# A nanobody against a bacterial receiver domain, mutation by mutation

The starting design is a nanobody that lies across a helix and a neighbouring strand of its target, a bacterial cyclic-phosphate processing receiver domain-containing protein. Every structure here, and every gain, loss or tie, is a computed estimate rather than a measurement.

Target sequence: MKIFLDDERVPPKDWTLVRWPNEAIELLKTEKVSIISLDHDLGNDEKGTGYDVILWIEEAVATTNYDPPQILVHSANTSARQKMQAGILNINRLLKLRA

Starting nanobody: QVQLVESGGGLVQAGDSLRLSCAASGRTSSLKVSAWFRQAPGKEREFVAAIDNRTGSTYYADSVRGRFTISKDNAKNTVNLRMNSLKSEDTAIYYCAAGYIVSEALLDDLELYNYWGQGTQVTVSS

Predicted structure:
């Protein structure tokens, strides 16, 4: 399953659209997601951003044997992209420590 | 925990082909990405190619697309780089690398890769 977290854009062909971080996280918990692509800004910060998904994955890797999917970032916001990419590298460091 | 050993480098003529192999040993089952980087004299280490070990999806630097092919053999635990139509600018030390997570935008970032080989020299003479 390929999931696309966005509030405005049409997903790529054969991708599942999700609108909010909690929806993406519920699908990630199934461990059937092969790839996730994240926007950061989802139009309502009280319901979260794409960064919340990265934080959830980080916690899952740090505290369990969770096997993360491929993680893409498609946000146009340069500062958000850099923060999210740094989070992906931190997940990688946690995976090495667990190995 | 993981060791990577490259082989197959050498001296060849421009236009020749060469095949590099990277043998992985140790606890390799959790490695999700394998890649080749290269470093020419006086230059920084640069991305060449990567493969997603689970899906087989491949990625290439623009400078080698269409000439180089990355592949994996899961049974032998090896990652291969077939290099065709070699040019003098391909002269470099080639390094095998591996990591625990795949992220396409970060494939050229050295920090994505947790393990590195010691490198094999490729020299392309004109």

Residues are numbered sequentially along each chain, not by an antibody scheme. The nanobody's CDR3 loop makes most of the contact. Its V102 and S103 hydrogen-bond to the backbone of target strand residue I71, while Y100, I101, L106, E111, L112, N114 and Y115 cover the target helix from Q85 to K96. From CDR1, K32 forms a salt bridge with target D67.

Each candidate is built on, and compared with, the working design, meaning the best so far. Mutations are always in the binder.

## L106D

L106D leaves the binder's predicted hold on the target far looser. L106 rests against Q85, I88 and L89 of the target helix; with aspartate, the model cannot place the binder reliably. Burying a charge against this largely hydrophobic patch probably costs too much.

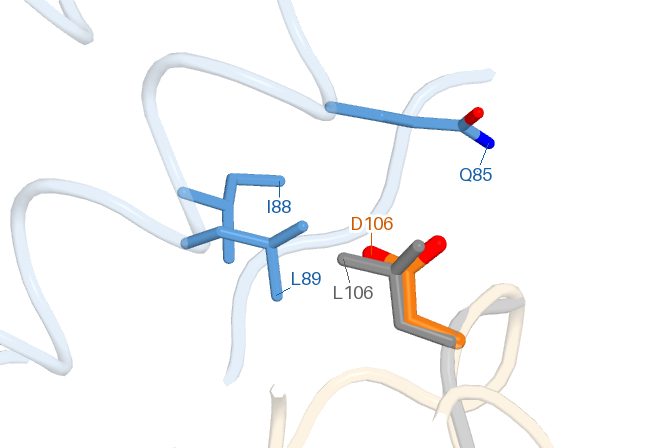
L106D laid onto the earlier pose beside target Q85, I88 and L89, with the old side chain gray, the new one orange and target residues blue. Throughout, dashed lines are the polar contacts of just the one model drawn; the text follows the consensus of the predictions, so the two can differ.

## Y113T and N114Q

Where Y113T and N114Q are made, predicted affinity drops sharply. Y113 only grazes target N92, while N114 lies against target K96 and hydrogen-bonds to it through the backbone. The candidate has no dependable pose, so the lost ring and the longer amide cannot be judged separately.

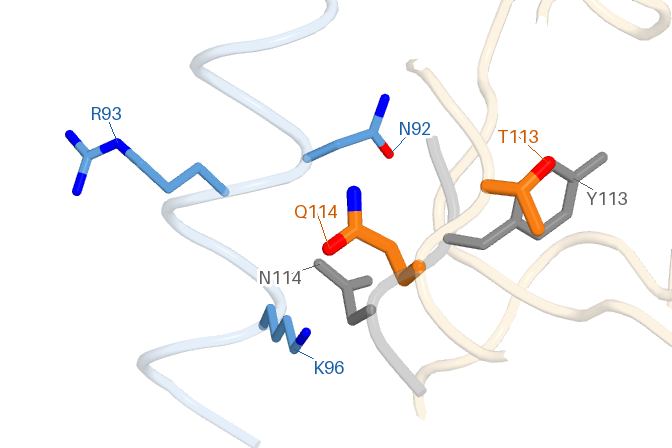
Y113T and N114Q near target N92, R93 and K96.

## I101P and N114L

Per the model, I101P with N114L probably lowers affinity a great deal. I101 nestles among target I71, I88 and N92, and N114 meets target K96, but the new complex is too uncertain to read. Proline restricts the backbone and leucine removes a polar group; either could disturb CDR3.

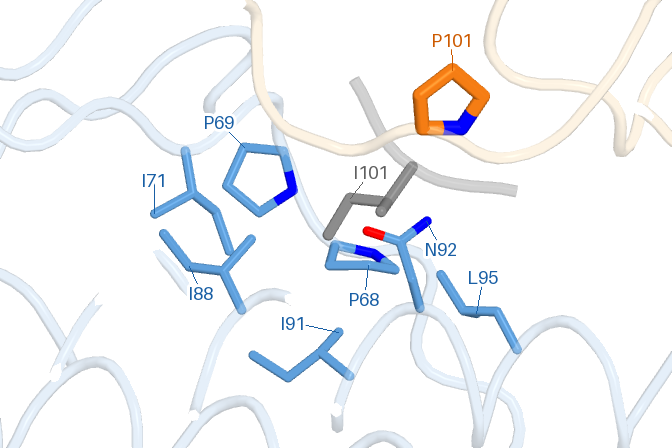
I101P among target P68, P69, I71, I88, I91, N92 and L95.

## I101Y and Y115W

For I101Y with Y115W, the prediction is much reduced binding. Both enlarge CDR3 side chains that already touch the target, I101 between strand and helix and Y115 at target K96. Crowding is plausible, though no trustworthy pose emerges to confirm it.

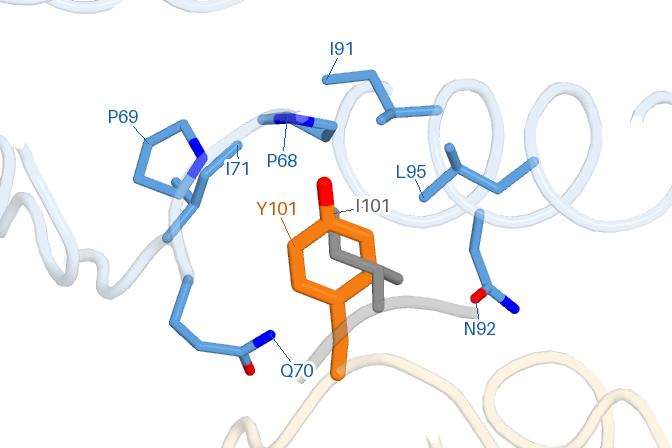
I101Y beside target P68, P69, Q70, I71, I91, N92 and L95.

## K32R

K32R seems to help binding in the model. The lysine's salt bridge to target D67 gives way to light arginine contacts with target S34, P68, P69 and Q70. Binder R54, in CDR2, takes over the bridge, while N114 loses its backbone bond to target K96. The gain may come from this rearrangement around D67, and K32R enters the working design.

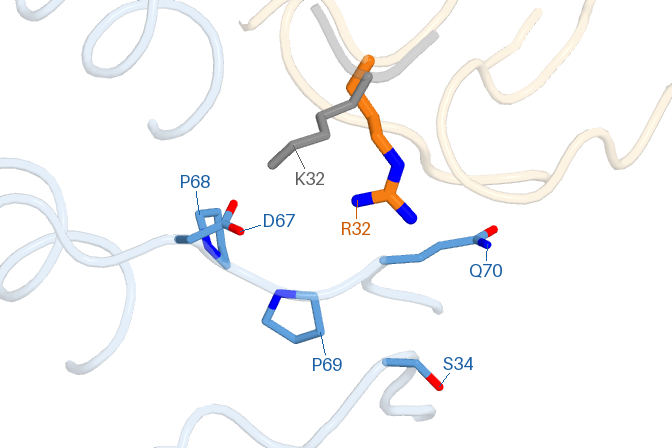
K32R with target S34, D67, P68, P69 and Q70.

## L112P

L112P leaves the modelled grip far weaker. In CDR3, L112 leans on target L89 and makes a backbone hydrogen bond to target N92; with proline, no convincing placement is found. Proline has less reach and no backbone NH, so it may spoil both the packing and the loop's shape.

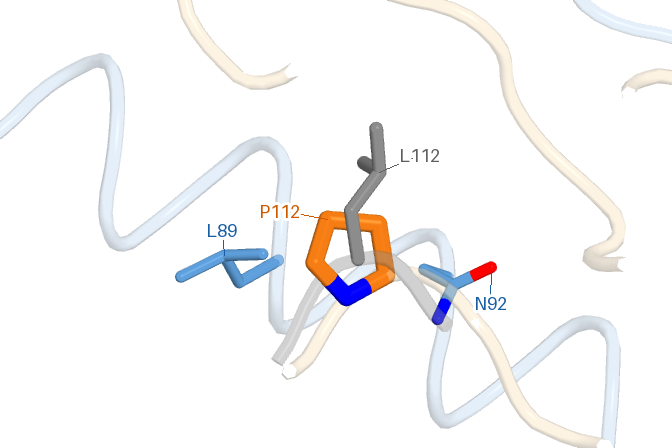
L112P next to target L89 and N92.

## V102I and E104P

With V102I and E104P, computed affinity climbs. V102 lies against target Q70, whereas I102 settles among target I71, I88, I91, N92 and L95, with backbone bonds to I71 and N92. P104 trades glutamate's backbone bond to target Q70 for packing against Q70 and L72, and binder Y59 also bonds to Q70.

Filling the hydrophobic groove between strand and helix and stiffening CDR3 could each contribute. Both mutations are carried forward.

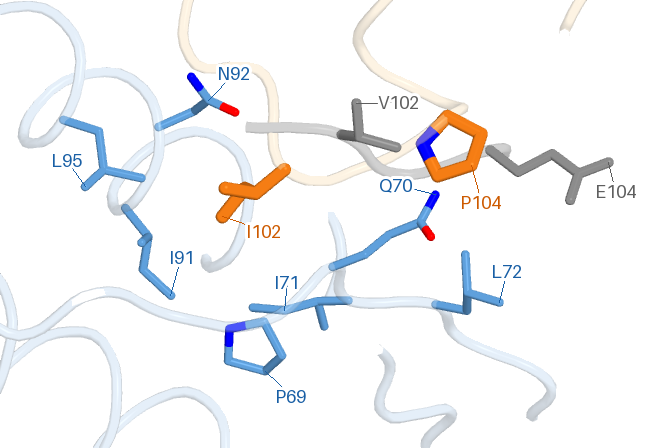
V102I and E104P against target P69, Q70, I71, L72, I91, N92 and L95.

## R32G and R54K

The model suggests that R32G with R54K greatly lowers affinity. G32 loses the arginine's light contacts, although K54 keeps the bridge to target D67 and adds a bond to the target P68 backbone. The binder shifts, and I102 leaves target I71, I88 and I91. Keeping the salt bridge is apparently not enough.

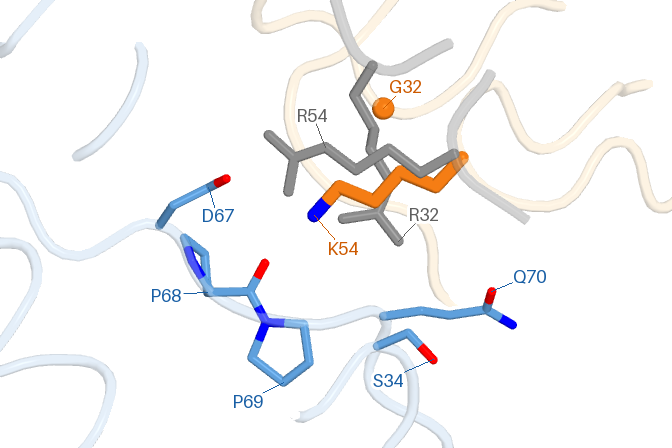
R32G and R54K near target S34, D67, P68, P69 and Q70.

## Y100Q

The predicted verdict on Y100Q is essentially no change in binding. Glutamine gives up the tyrosine's hydrogen bond to target D67 and its contact with target L95, but retains the backbone bond to target N92. This CDR3 position may rely more on its backbone than its ring. The working design keeps Y100.

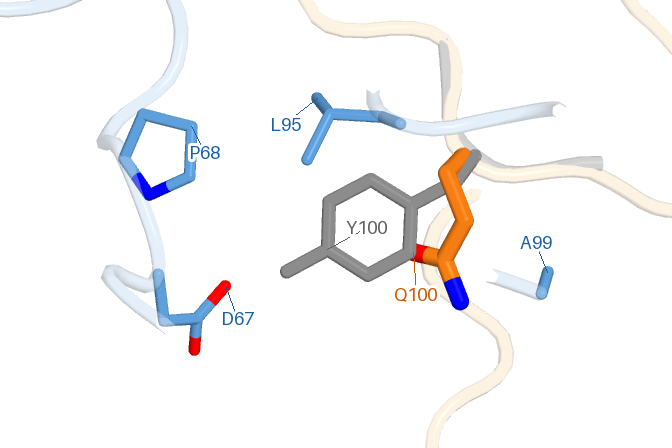
Y100Q with target D67, P68, L95 and A99.

## D52A and I102A

D52A with I102A appears to hurt predicted binding badly. CDR2 position 52 only brushes target Q70 before and after. A102 keeps the backbone pairing with target I71 but rests on Q70 instead of filling the groove, and the binder shifts. Lost hydrophobic burial is the likelier cause, though this pair cannot prove it.

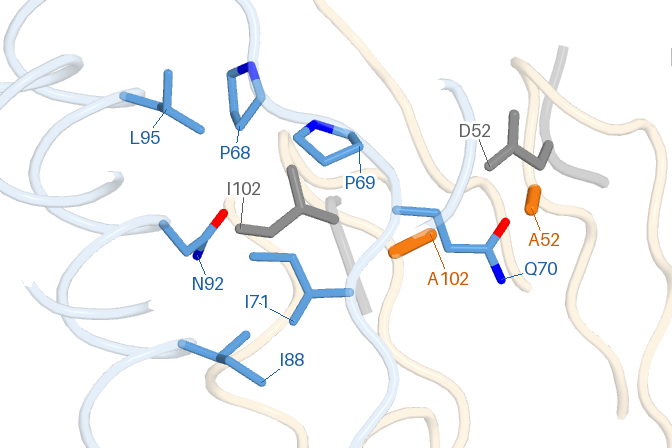
D52A and I102A with target P68, P69, Q70, I71, I88, N92 and L95.

## R32K and I101L

R32K and I101L leave the computed hold much looser. K32 bridges to target D67, while binder R54 loses its own bridge. I101 hardly meets the target in the working design, but L101 presses against target P68, I71, I88, I91 and N92, and the pose moves. New contacts at one position can evidently accompany a poorer overall fit.

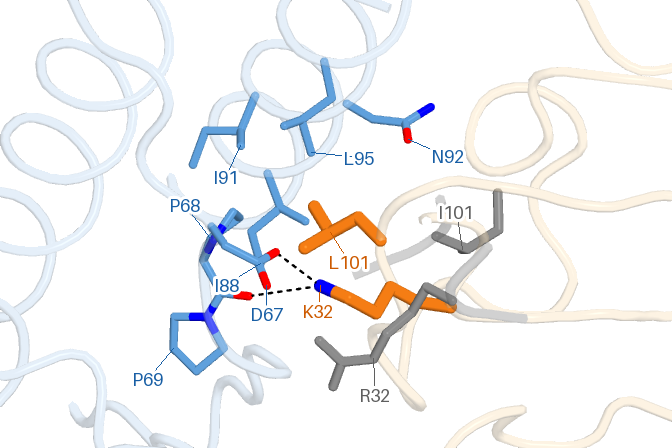
R32K and I101L among target D67, P68, P69, I88, I91, N92 and L95.

## T55Q and I101S

When T55Q and I101S are introduced, expected affinity falls steeply. In CDR2, Q55 has only faint contacts where threonine rested on target I35. S101 gains hydrogen bonds to target N92, but neighbouring I102 loses both its packing and its backbone pairing with target I71. The new polar bonds probably cannot make up for that.

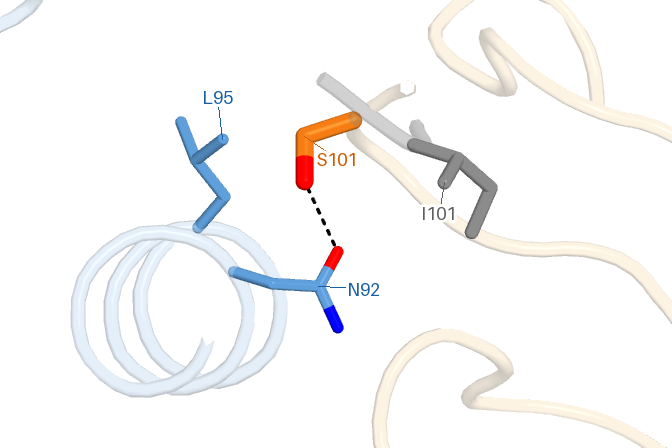
I101S beside target N92 and L95.

## D52N and T55S

According to the model, D52N with T55S probably boosts affinity. D52 merely skims target Q70, whereas N52 hydrogen-bonds to it as binder Y59 lets go. S55 gives up threonine's contact with target I35. A neutral amide, able to donate as well as accept hydrogen bonds, may suit Q70 better, but the mutations are not tested apart. Both join the working design.

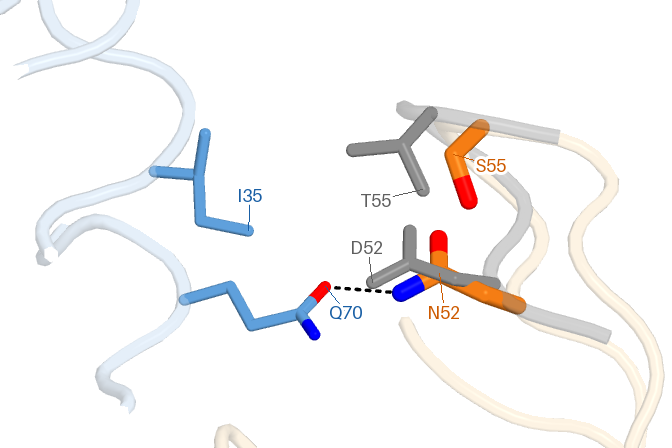
D52N and T55S near target I35 and Q70.

## P104T and L106Y

For P104T with L106Y, the model predicts reduced binding. T104 scarcely reaches target Q70 and L72, where proline sat snugly. Y106 bonds to the target Q85 backbone and still meets L89, but loses the leucine's contacts with I88 and N92. The bonds from binder N52 and S103 to the target strand also disappear, suggesting a less well seated interface.

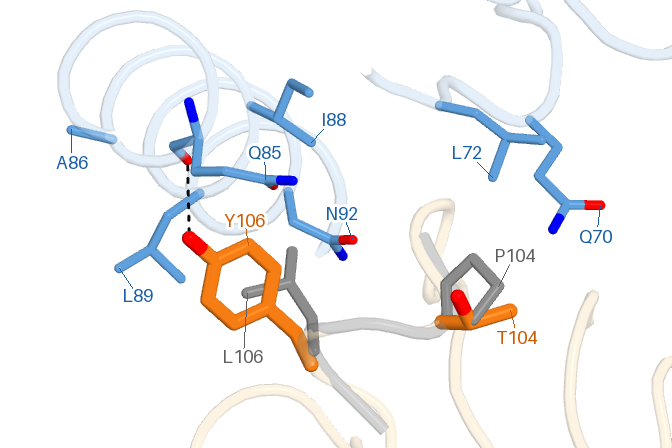
P104T and L106Y along target Q70, L72, Q85, A86, I88, L89 and N92.

## R32D and E111Q

R32D with E111Q seems severely harmful to modelled binding. In the current working design, R32 bridges to target D67 and bonds to the target P68 backbone, while E111 in CDR3 makes a backbone bond to target K96. The candidate finds no reliable pose. Repulsion between D32 and target D67 is a reasonable suspect, though E111Q may contribute.

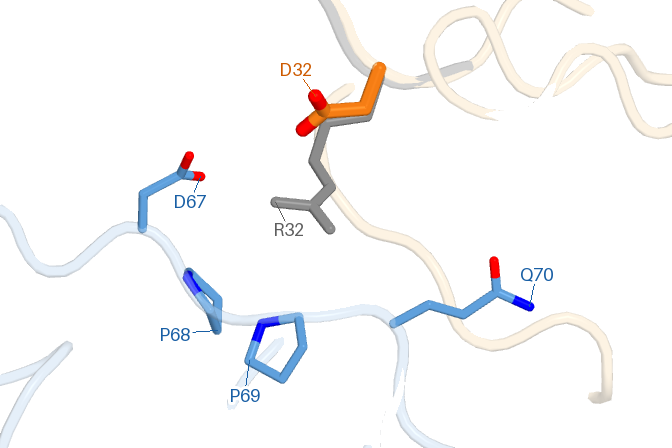
R32D laid onto the earlier pose near target D67, P68, P69 and Q70.

## I102Y and N114L

I102Y and N114L leave the predicted attachment far weaker. Y102 lies against target Q70, outside the groove that isoleucine fills, and the binder shifts. L114 spreads over target N92, R93 and K96 without rescuing the result. As with alanine, the groove may simply fit this side chain less well than isoleucine.

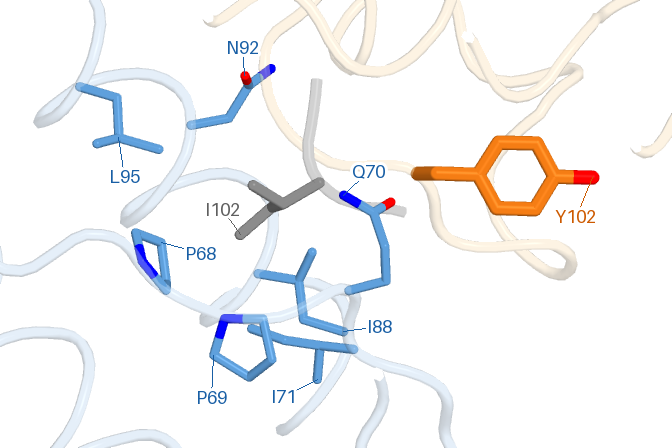
I102Y with target P68, P69, Q70, I71, I88, N92 and L95.

## L112K and N114P

With L112K and N114P in place, computed affinity plunges. L112 covers target L89, N92 and R93, and N114 bonds to the target K96 backbone; the candidate's placement is uncertain. Lysine would bring a positive charge near R93, while proline would remove the bonding amide.

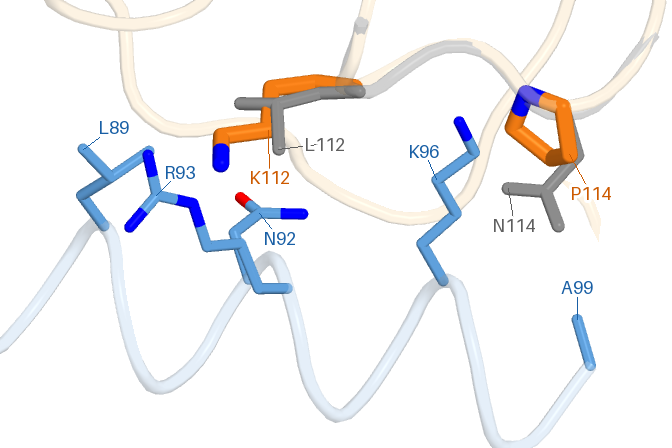
L112K and N114P laid onto the earlier pose by target L89, N92, R93, K96 and A99.

## I101E and L112F

By the model's estimate, I101E with L112F probably cuts affinity heavily. I101 only grazes target N92, while L112 fits against the target helix, and no credible pose survives their replacement. A charge near the groove or a bulkier ring against the helix could be responsible.

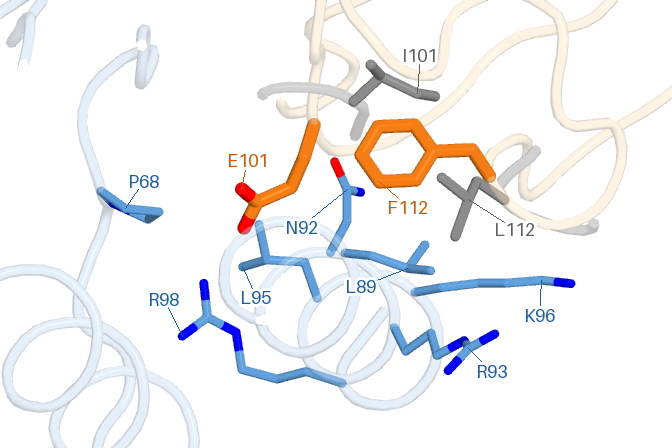
I101E and L112F laid onto the earlier pose near target P68, L89, N92, R93, L95, K96 and R98.

## Y100I and I101M

The prediction for Y100I with I101M is weaker binding. I100 keeps the backbone bond to target N92 and the contact with A99, and adds L95. M101, like isoleucine, only skims N92. Binder L112 loses target R93, but these small changes do not clearly explain the decline.

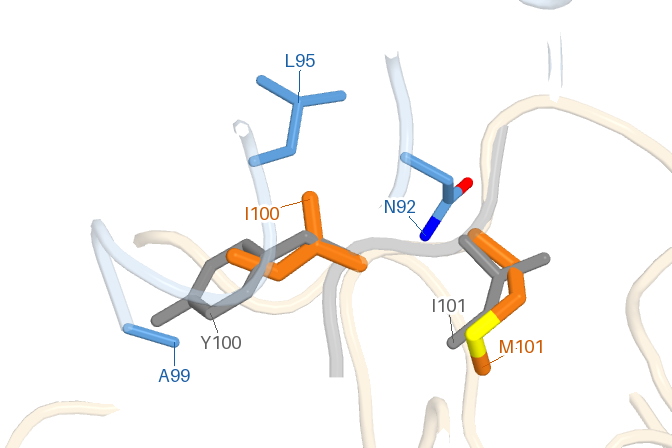
Y100I and I101M beside target N92, L95 and A99.

## The final design

The best design carries K32R, D52N, T55S, V102I and E104P. It is predicted to bind far better than the start, with a confidently modelled interface.

Final nanobody: QVQLVESGGGLVQAGDSLRLSCAASGRTSSLRVSAWFRQAPGKEREFVAAINNRSGSTYYADSVRGRFTISKDNAKNTVNLRMNSLKSEDTAIYYCAAGYIISPALLDDLELYNYWGQGTQVTVSS

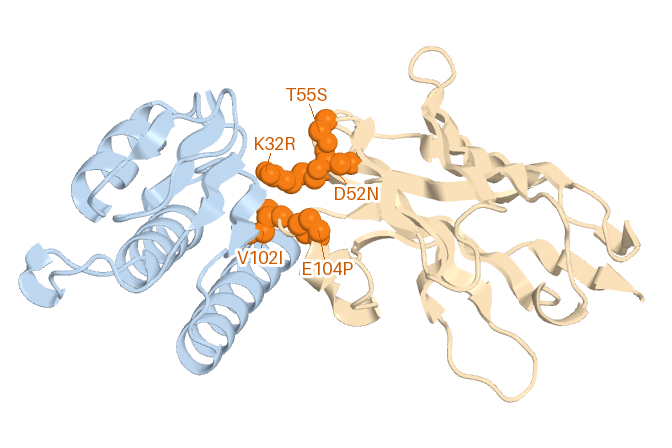
The whole final complex, with the target pale blue, the binder pale orange and the side chains that differ from the start as orange spheres.

## What this target wants from a binder

The predictions favor a CDR3 that hydrogen-bonds to the backbone of target I71 through binder positions 102 and 103, with isoleucine at 102 filling the groove between strand and helix. They favor proline at 104 against target Q70 and L72, leucines at 106 and 112 around target L89, and asparagine at 114 by target K96. Outside CDR3, they favor arginines at 32 and 54 facing target D67, and asparagine at 52 for target Q70.

Position 100 tolerates glutamine, whereas every candidate that replaces I101 fares worse, despite its slight contact in the later designs. The clearest things to avoid are aspartate at 106 and proline at 112, each tested alone. Paired mutations also caution against an acid at 32, alanine or tyrosine at 102, and any new contact that pulls I102 out of its groove.